# Side-chain substitutions in a minibinder for an anti-sigma factor antagonist

A phenylalanine in a loop, flanked by glutamine, isoleucine and aspartate, was the most distinctive residue of the site studied here. The site belonged to an anti-sigma factor antagonist from Planctomycetota, possibly represented by a single domain, and the binder was a 66-residue minibinder.

Target sequence: MPKRRRDVEFKEQKVGAVLVLRPEGPLKADSAEDLKNRMTQAMGESLGRCVLDASAIQFIDSRGLETLLEINEAVAQTGHLLKLCGANETVREVLDLTQLAAQFEQFPDVSSAVRSFL

Starting binder: NHEEEEEEEEEEEEEEEEKEYKKMVKMIKEYKEQGISNETIAELIMEEMGPEILYFFYFFYYILLN

The predicted pose of the binder on its target:
Amino acid sequence: MPKRRRDVEFKEQKVGAVLVLRPEGPLKADSAEDLKNRMTQAMGESLGRCVLDASAIQFIDSRGLETLLEINEAVAQTGHLLKLCGANETVREVLDLTQLAAQFEQFPDVSSAVRSFL
Amino acid sequence: NHEEEEEEEEEEEEEEEEKEYKKMVKMIKEYKEQGISNETIAELIMEEMGPEILYFFYFFYYILLN
């Protein structure tokens, strides 16, 4: 049994046709890989109607940022920007500092992100 | 039990990582607002926080240099 790795917990909910994923914990190497795999699956299941709820992400390391870029490239192929909600101030600042903020649609909460598909 | 103790240790490590992360981000933001170059910011971060910070945040260093 791996001692240092926690399984990344994801809360998933469907709001209408939109699939909302909420990873719980920091977005680091292992959790980032799990998130990429789950987001890719969710994009297929929801026909591109996905929201990443970042409200339970405390921080994002370098691997996590790379993974968000990879997910965003996949979402861009559908003609959409990745919809991100609930990011804390520190995560939003990191996105600004790394010049990634404009690559996502950012929302304060799940409700507003989901409504953006209407 | 032992799994719960290991989870508590991992959470404590993550809280410490979170504190280091927030400190680094605040420093970078303040230096950029002062007009300090990205290269100098990277050097200042390494001086203040030690080289180990780069292992977790090399993407900042790479982006700052490019």

All structures and outcomes were computed, and nothing was measured in a laboratory. The starting binder had no dependable predicted placement on the target. Each variant was built on, and compared with, the running best. Because substitutions came in groups, their individual contributions could only be inferred.

## E18→D, I28→V and F56→N

When E18→D, I28→V and F56→N were introduced, the predicted complex was weaker. The first two shortened side chains in the binder's first helix, and the third replaced an aromatic ring in its second helix with an amide. Neither design docked convincingly, so contacts could not explain the difference. The starting binder remained the running best.

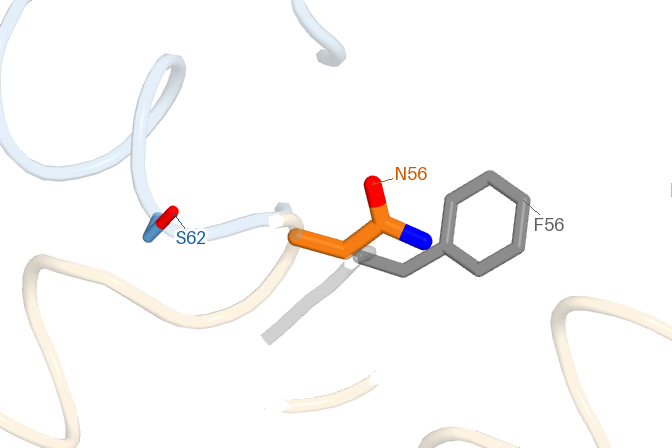
Binder F56→N is shown with target S62, with the old side chain gray, the new one orange and target residues blue. In every panel, a dashed line is a polar contact in that particular model; a bond that most other predictions lack is treated as absent in the text.

## Y21→L, F57→D and F59→M

After Y21→L, F57→D and F59→M, the binder was predicted to hold the target more tightly, and this variant became the running best. A defined pose emerged, in which binder L21, in the first helix, lay against target F59, T90 and V94. Binder M59, in the third helix, also met target V94, while the loop residue D57 had no stable partner. Leucine may have fitted this largely nonpolar patch better than the bulkier tyrosine.

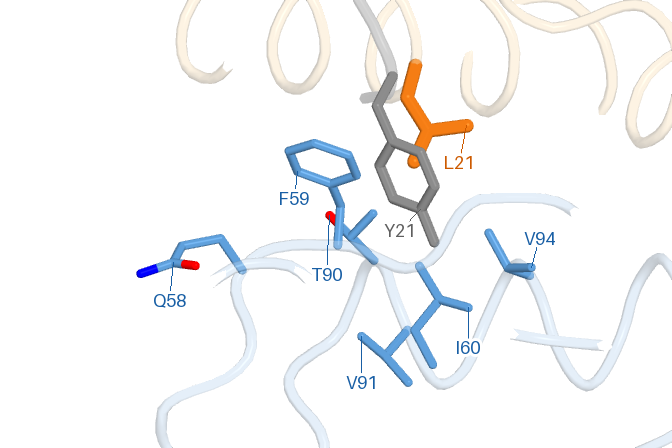
Binder Y21→L is shown with target F59, I60, T90 and V94.

## E18→Y, L21→Y and K29→E

The model indicated that E18→Y, L21→Y and K29→E greatly weakened the interface, and they were discarded. No reliable pose survived. Binder E18 had rested against target Q58 and F59, and binder K29 had formed a salt bridge with target E93. Reversing that charge would have set two carboxylates together, while restoring tyrosine at position 21 may have crowded the patch leucine had occupied.

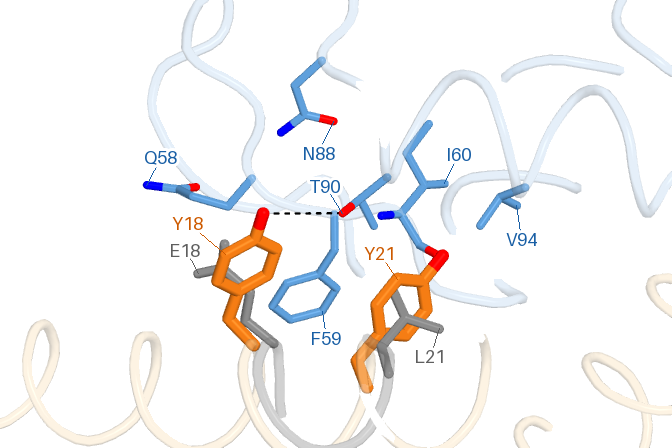
Binder L21→Y and E18→Y are shown with target Q58, F59, T90 and V94.

## E3→W, E10→Y and E14→W

With E3→W, E10→Y and E14→W, predicted binding was essentially unchanged, and the running best was retained. Binder position 3 made no lasting contact in either form, and position 10 lost its packing against target R5 and R6. Binder E14 had formed salt bridges with target R6 and K28 and touched P26; in a shifted pose, W14 lay against target R6, V8, G25 and P26. The broad ring may have compensated for the lost charge pairing.

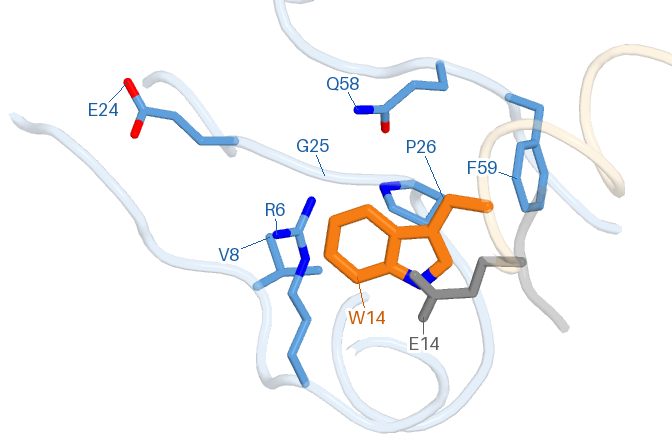
Binder E14→W is shown with target R6, V8, G25 and P26.

## E13→K, E18→D and K29→A

When E13→K, E18→D and K29→A were introduced, the modelled complex was much weaker, and the variant was dropped. It lacked a credible pose. Binder E13 had only grazed target R5, but lysine would have brought a like charge near that arginine. Aspartate shortened the binder's reach toward target Q58 and F59, and alanine could not pair with target E93.

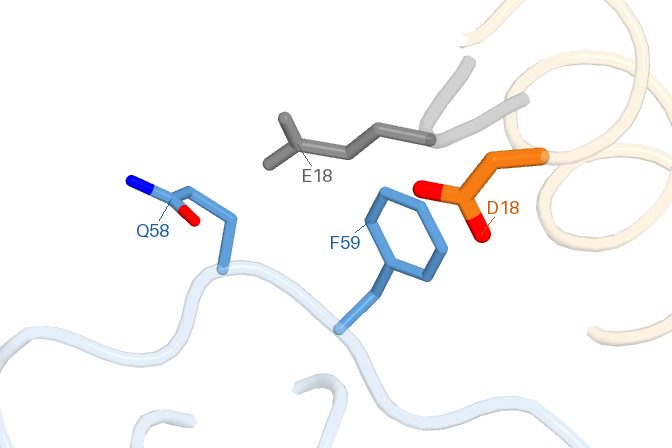
Binder E18→D, laid onto the earlier design's pose, is shown with target Q58 and F59.

## V25→F, K29→R and Y58→H

After V25→F, K29→R and Y58→H, the binder was expected to hold more loosely than the running best, which stayed in place. Binder V25 had packed against target E93 and L97, K29 had paired with target E93, and Y58 had touched target S62. The variant could not be placed with confidence. Since arginine preserved the positive charge, crowding by phenylalanine was a plausible cause, though the other substitutions could not be excluded.

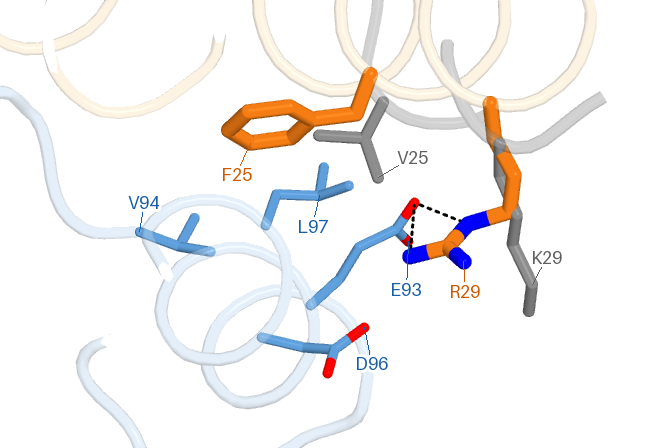
Binder V25→F and K29→R are shown with target E93, V94, D96 and L97.

## E10→P, V25→N and Y62→W

The model indicated that E10→P, V25→N and Y62→W weakened the interface, so none was kept. The pose again became uncertain. Proline could have disturbed the binder's first helix beside target R5 and R6, and asparagine offered a polar amide where valine had met target L97. Tryptophan added bulk where binder Y62 had touched target T98.

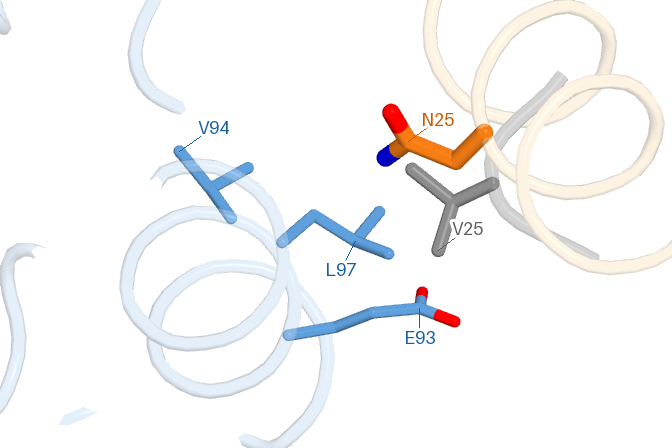
Binder V25→N is shown with target E93, V94 and L97.

## V25→I, F60→M and I63→L

With V25→I, F60→M and I63→L, predicted binding improved, and all three were carried forward. Binder I25 kept valine's contacts with target E93 and L97 while adding a little nonpolar volume. In the third helix, F60 had lacked a stable partner, whereas M60 reached target D61, S62 and V94, perhaps through its greater flexibility. Binder I63 had packed against target L97 and T98; L63 only brushed these, along with target S62 and L65, but neighbouring binder L64 now met target L97.

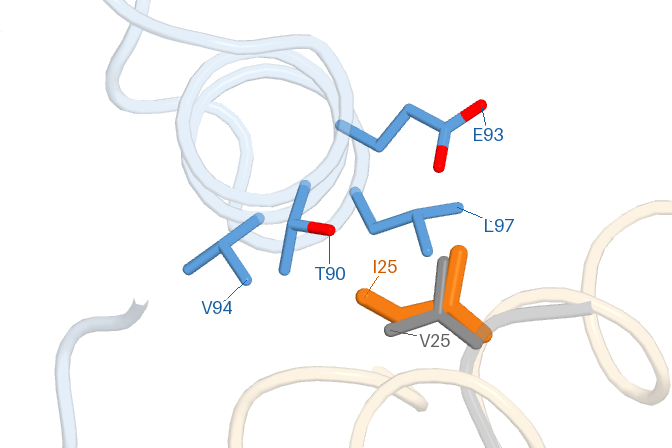
Binder V25→I is shown with target T90, E93, V94 and L97.

## E7→Q and L63→Y

When E7→Q and L63→Y were introduced, the predicted complex was weaker, and both were rejected. Binder position 7 lost only a faint contact with target R4. Binder Y63 settled against target T98 in place of leucine's lighter, broader contacts, and binder L64 lost target L97. The larger ring may have displaced its neighbour.

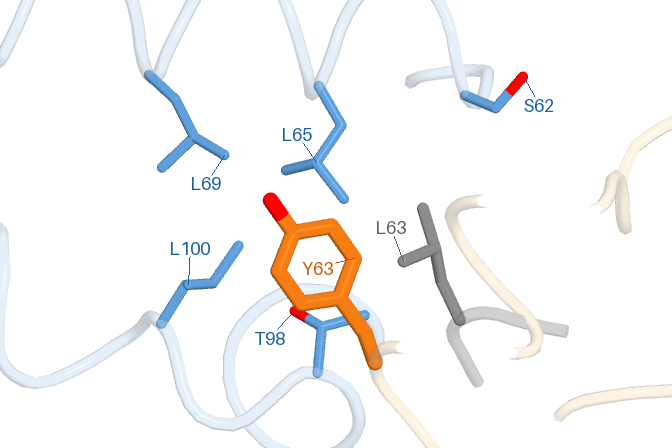
Binder L63→Y is shown with target S62, L65 and T98.

## E14→D, E17→Y and N66→Q

After E14→D, E17→Y and N66→Q, the binder was predicted to hold far more tightly, and the variant became the running best. Binder D14 kept the salt bridges with target R6 and K28 while exchanging packing on target P26 for F59. Binder E17 had paired with target K28 and touched F59; Y17 lay against target F59 and D61, and binder E10 took up a salt bridge with K28. Tyrosine thus appeared to supply an aromatic partner for the loop phenylalanine without leaving the lysine unpaired.

Terminal binder Q66 retained asparagine's backbone hydrogen bond with target Q99. Binder L64 gained target T98, although binder L21 lost target F59 and T90.

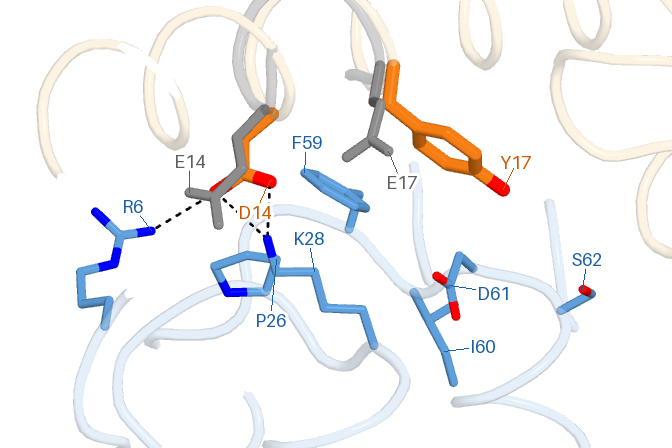
Binder E14→D and E17→Y are shown with target R6, K28, F59 and D61.

## E10→I, Y17→P and L64→V

The model indicated that E10→I, Y17→P and L64→V greatly weakened the interface, and the running best stood. Binder I10 lost glutamate's contacts with target R5, R6 and K28, and the shorter V64 no longer reached target L97 or T98. Binder P17 kept target F59 but lost D61, and probably strained the helix.

As the pose shifted, binder D14 left target F59, and binder D57 lost both its hydrogen bond to the target S62 backbone and its unfavourable proximity to target D61. New hydrogen bonds between binder Y55 and target S62, and renewed packing of binder L21 on target T90, apparently did not compensate.

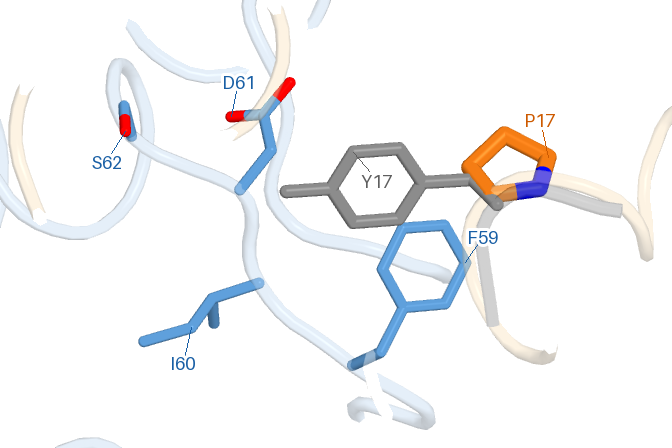
Binder Y17→P is shown with target F59, I60, D61 and S62.

## E10→A, E18→K and I28→M

With E10→A, E18→K and I28→M, predicted binding was severely compromised, and the variant was set aside. It had no trustworthy pose. Alanine removed a partner for target K28, lysine reversed the binder's charge beside target F59, and methionine replaced the branched side chain resting on target L97. The first two together made the helix less acidic, which may have suited the target's nearby basic residues poorly.

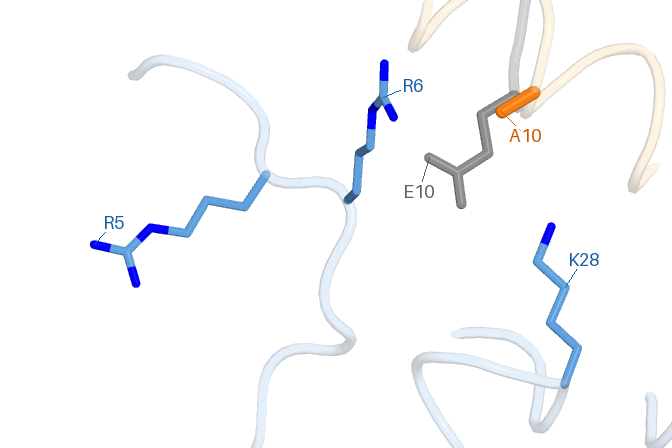
Binder E10→A is shown with target R5, R6 and K28.

## F56→R and L65→V

When F56→R and L65→V were introduced, the predicted complex was tighter, and both were adopted. Neither binder position, in the second and third helices respectively, had a persistent target contact before or after. Elsewhere, binder L21 regained target T90, and binder Q66 lost its hydrogen bond with target Q99. These contacts did not clearly explain the gain.

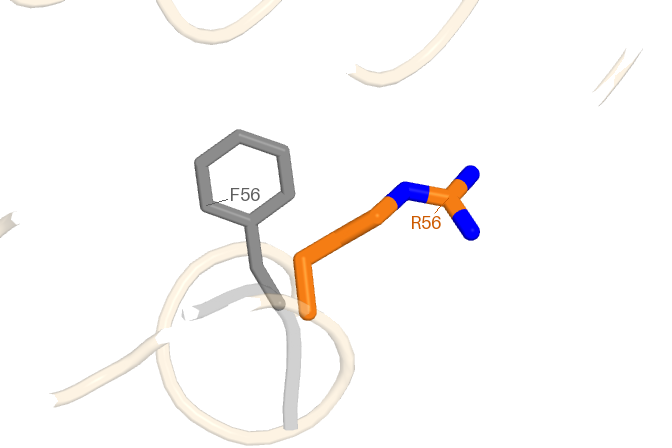
Binder F56→R is shown, with no target residue close enough to be drawn.

## E11→S, D14→A and K32→I

After E11→S, D14→A and K32→I, the binder was expected to hold much more loosely, and none was retained. A reliable pose was no longer found. Binder E11 had lacked a stable partner, but D14 had paired with target K28 and packed on F59, while binder K32 had lain against target L97. Alanine offered neither aspartate's charge nor the broad surface of the tryptophan tolerated earlier, making position 14 a likely contributor.

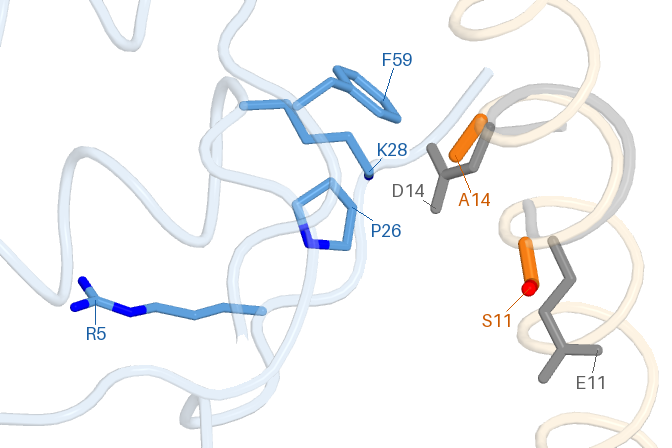
Binder D14→A and E11→S are shown with target R5, P26, K28 and F59.

## A42→L, E48→Q and I53→L

The model indicated that A42→L, E48→Q and I53→L weakened the interface, leaving the running best unchanged. All lay in the binder's second helix, without steady target contacts in either form. Binder K29 lost its packing on target E93, and binder L64 exchanged target T98 for V94. Binder D14 gained packing on target K28, and binder Q66 recovered its hydrogen bond with target Q99. These mixed changes suggested an indirect effect but did not identify it.

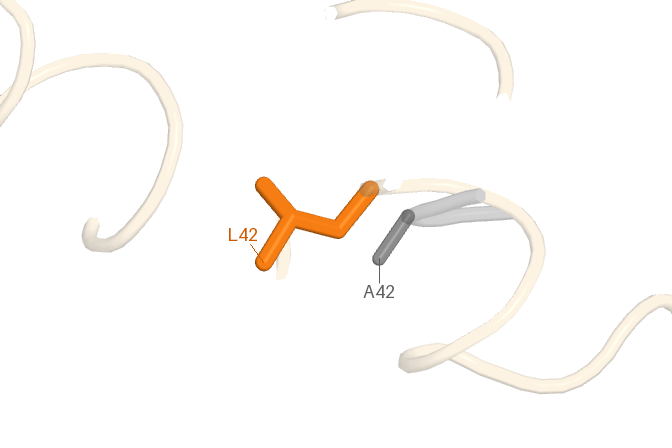
Binder A42→L is shown, with no target residue near enough to appear.

## Y17→F, E18→W and I28→R

With Y17→F, E18→W and I28→R, predicted binding fell sharply, and the variant was abandoned. Its placement was uncertain. Phenylalanine removed the hydroxyl from the binder ring lying against target F59 and D61, and tryptophan added considerable bulk where binder E18 had met F59. Arginine put a charge where binder I28 had covered target L97, probably a poor match for that nonpolar side chain.

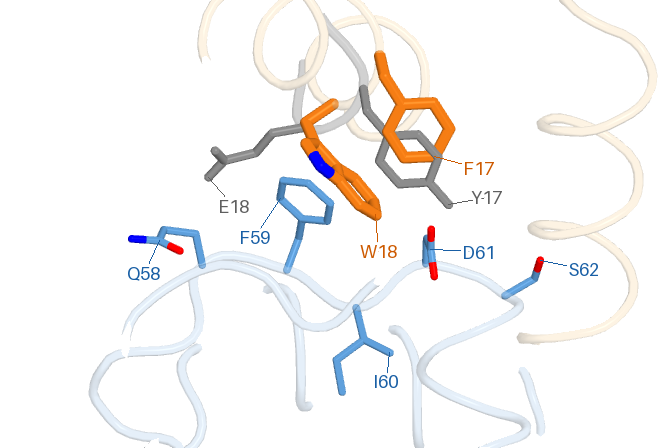
Binder E18→W and Y17→F, laid onto the earlier design's pose, are shown with target Q58, F59 and D61.

## E7→L, E11→Q and L64→A

When E7→L, E11→Q and L64→A were introduced, the modelled complex was far weaker, so they were discarded. Binder L7 packed on target R4, where glutamate had grazed R5, and position 11 still had no partner. Binder A64 lost target L97 and T98, and binder M60 lost target D61, S62 and V94, although binder D57 gained packing on S62. As with valine earlier, shortening L64 seemed to loosen the third helix's hold.

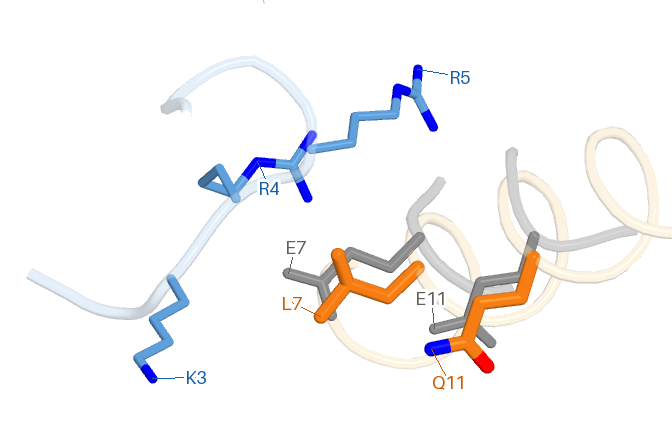
Binder E7→L and E11→Q are shown with target K3, R4 and R5.

## E6→R, Y17→F and Q66→I

After E6→R, Y17→F and Q66→I, the binder was predicted to hold more loosely than the running best, which was kept. Binder position 6 made no stable contact either way, and F17 preserved tyrosine's packing on target F59 and D61. Binder I66 lost a faint contact with target Q99, and binder L64 lost target T98. The hydroxyl was therefore unnecessary for the ring's packing, but its part in the decline remained unresolved.

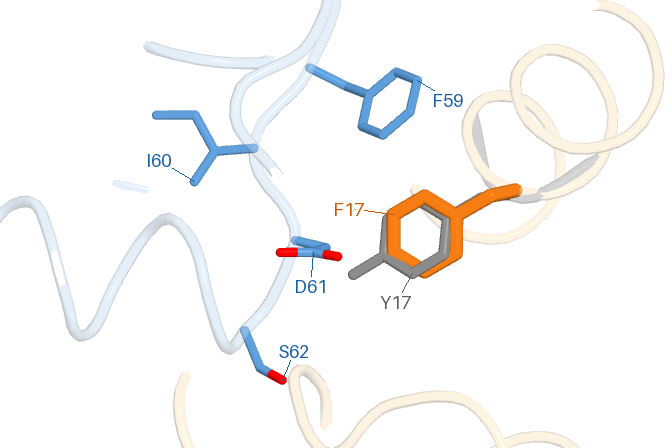
Binder Y17→F is shown with target F59, I60, D61 and S62.

## E10→Q, D14→Y and M60→V

The model indicated that E10→Q, D14→Y and M60→V greatly weakened the interface, and they were not kept. No convincing pose remained. The binder lost both carboxylates paired with target K28, and valine probably lacked methionine's reach across target D61, S62, L65 and V94. Aromatic residues at positions 10 and 14 had been tolerated earlier, but binder E17 was then still present and the pose had shifted.

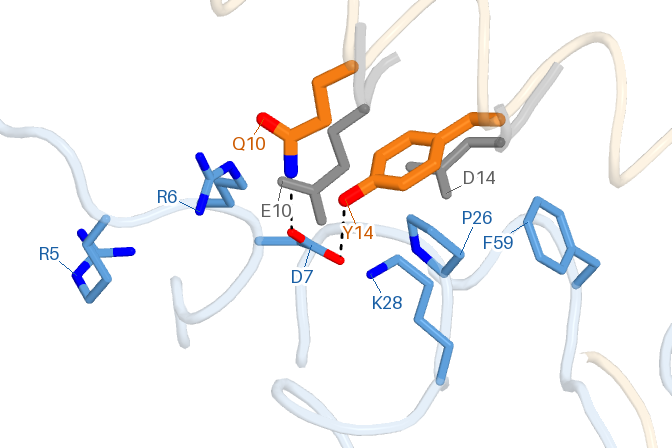
Binder D14→Y and E10→Q are shown with target R5, R6, K28 and F59.

## The resulting design

The best design overall carried Y21→L, F57→D, F59→M, V25→I, F60→M, I63→L, E14→D, E17→Y, N66→Q, F56→R and L65→V. It had a confidently modelled interface and far better predicted binding than the starting binder.

Final binder: NHEEEEEEEEEEEDEEYEKELKKMIKMIKEYKEQGISNETIAELIMEEMGPEILYRDYMMYYLLVQ

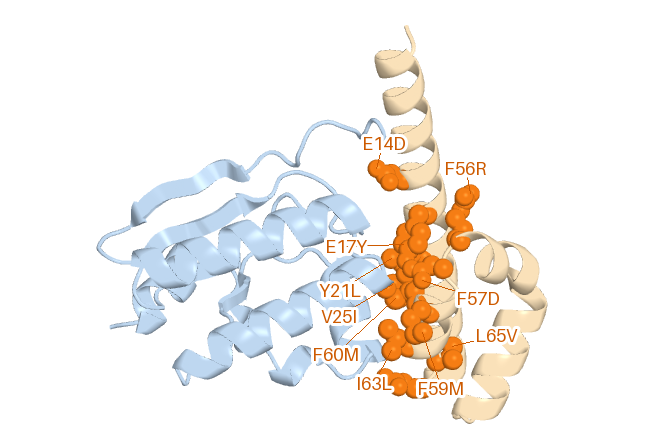
The whole final complex is shown with the target pale blue, the binder pale orange and side chains differing from the start as orange spheres.

## What the predictions favoured

The predictions favoured a first helix with complementary charges at either end of its contact surface: binder E10 and D14 for target K28, and binder K29 for target E93. Target F59 was best met by tyrosine at binder position 17, supported by D14 and E18. Medium-sized aliphatic residues, binder L21, I25 and I28, covered target T90, V94 and L97, with binder K22 and K32 packing alongside.

In the third helix, the predictions favoured flexible M60 across target D61, S62, L65 and V94, with L63 on target T98 and L64 on both L97 and T98. Binder M59 packed on target S62, and binder D57 hydrogen-bonded to that serine despite lying close to the like-charged target D61.

Although no substitution was tested alone, the predictions argued against bulky rings at binder positions 21, 25 and 63, prolines in the first helix, and shorter side chains at positions 60 and 64. They also disfavoured polar or charged replacements at positions 25 and 28, every tested replacement of E18, and removal of the charges facing target K28 and E93.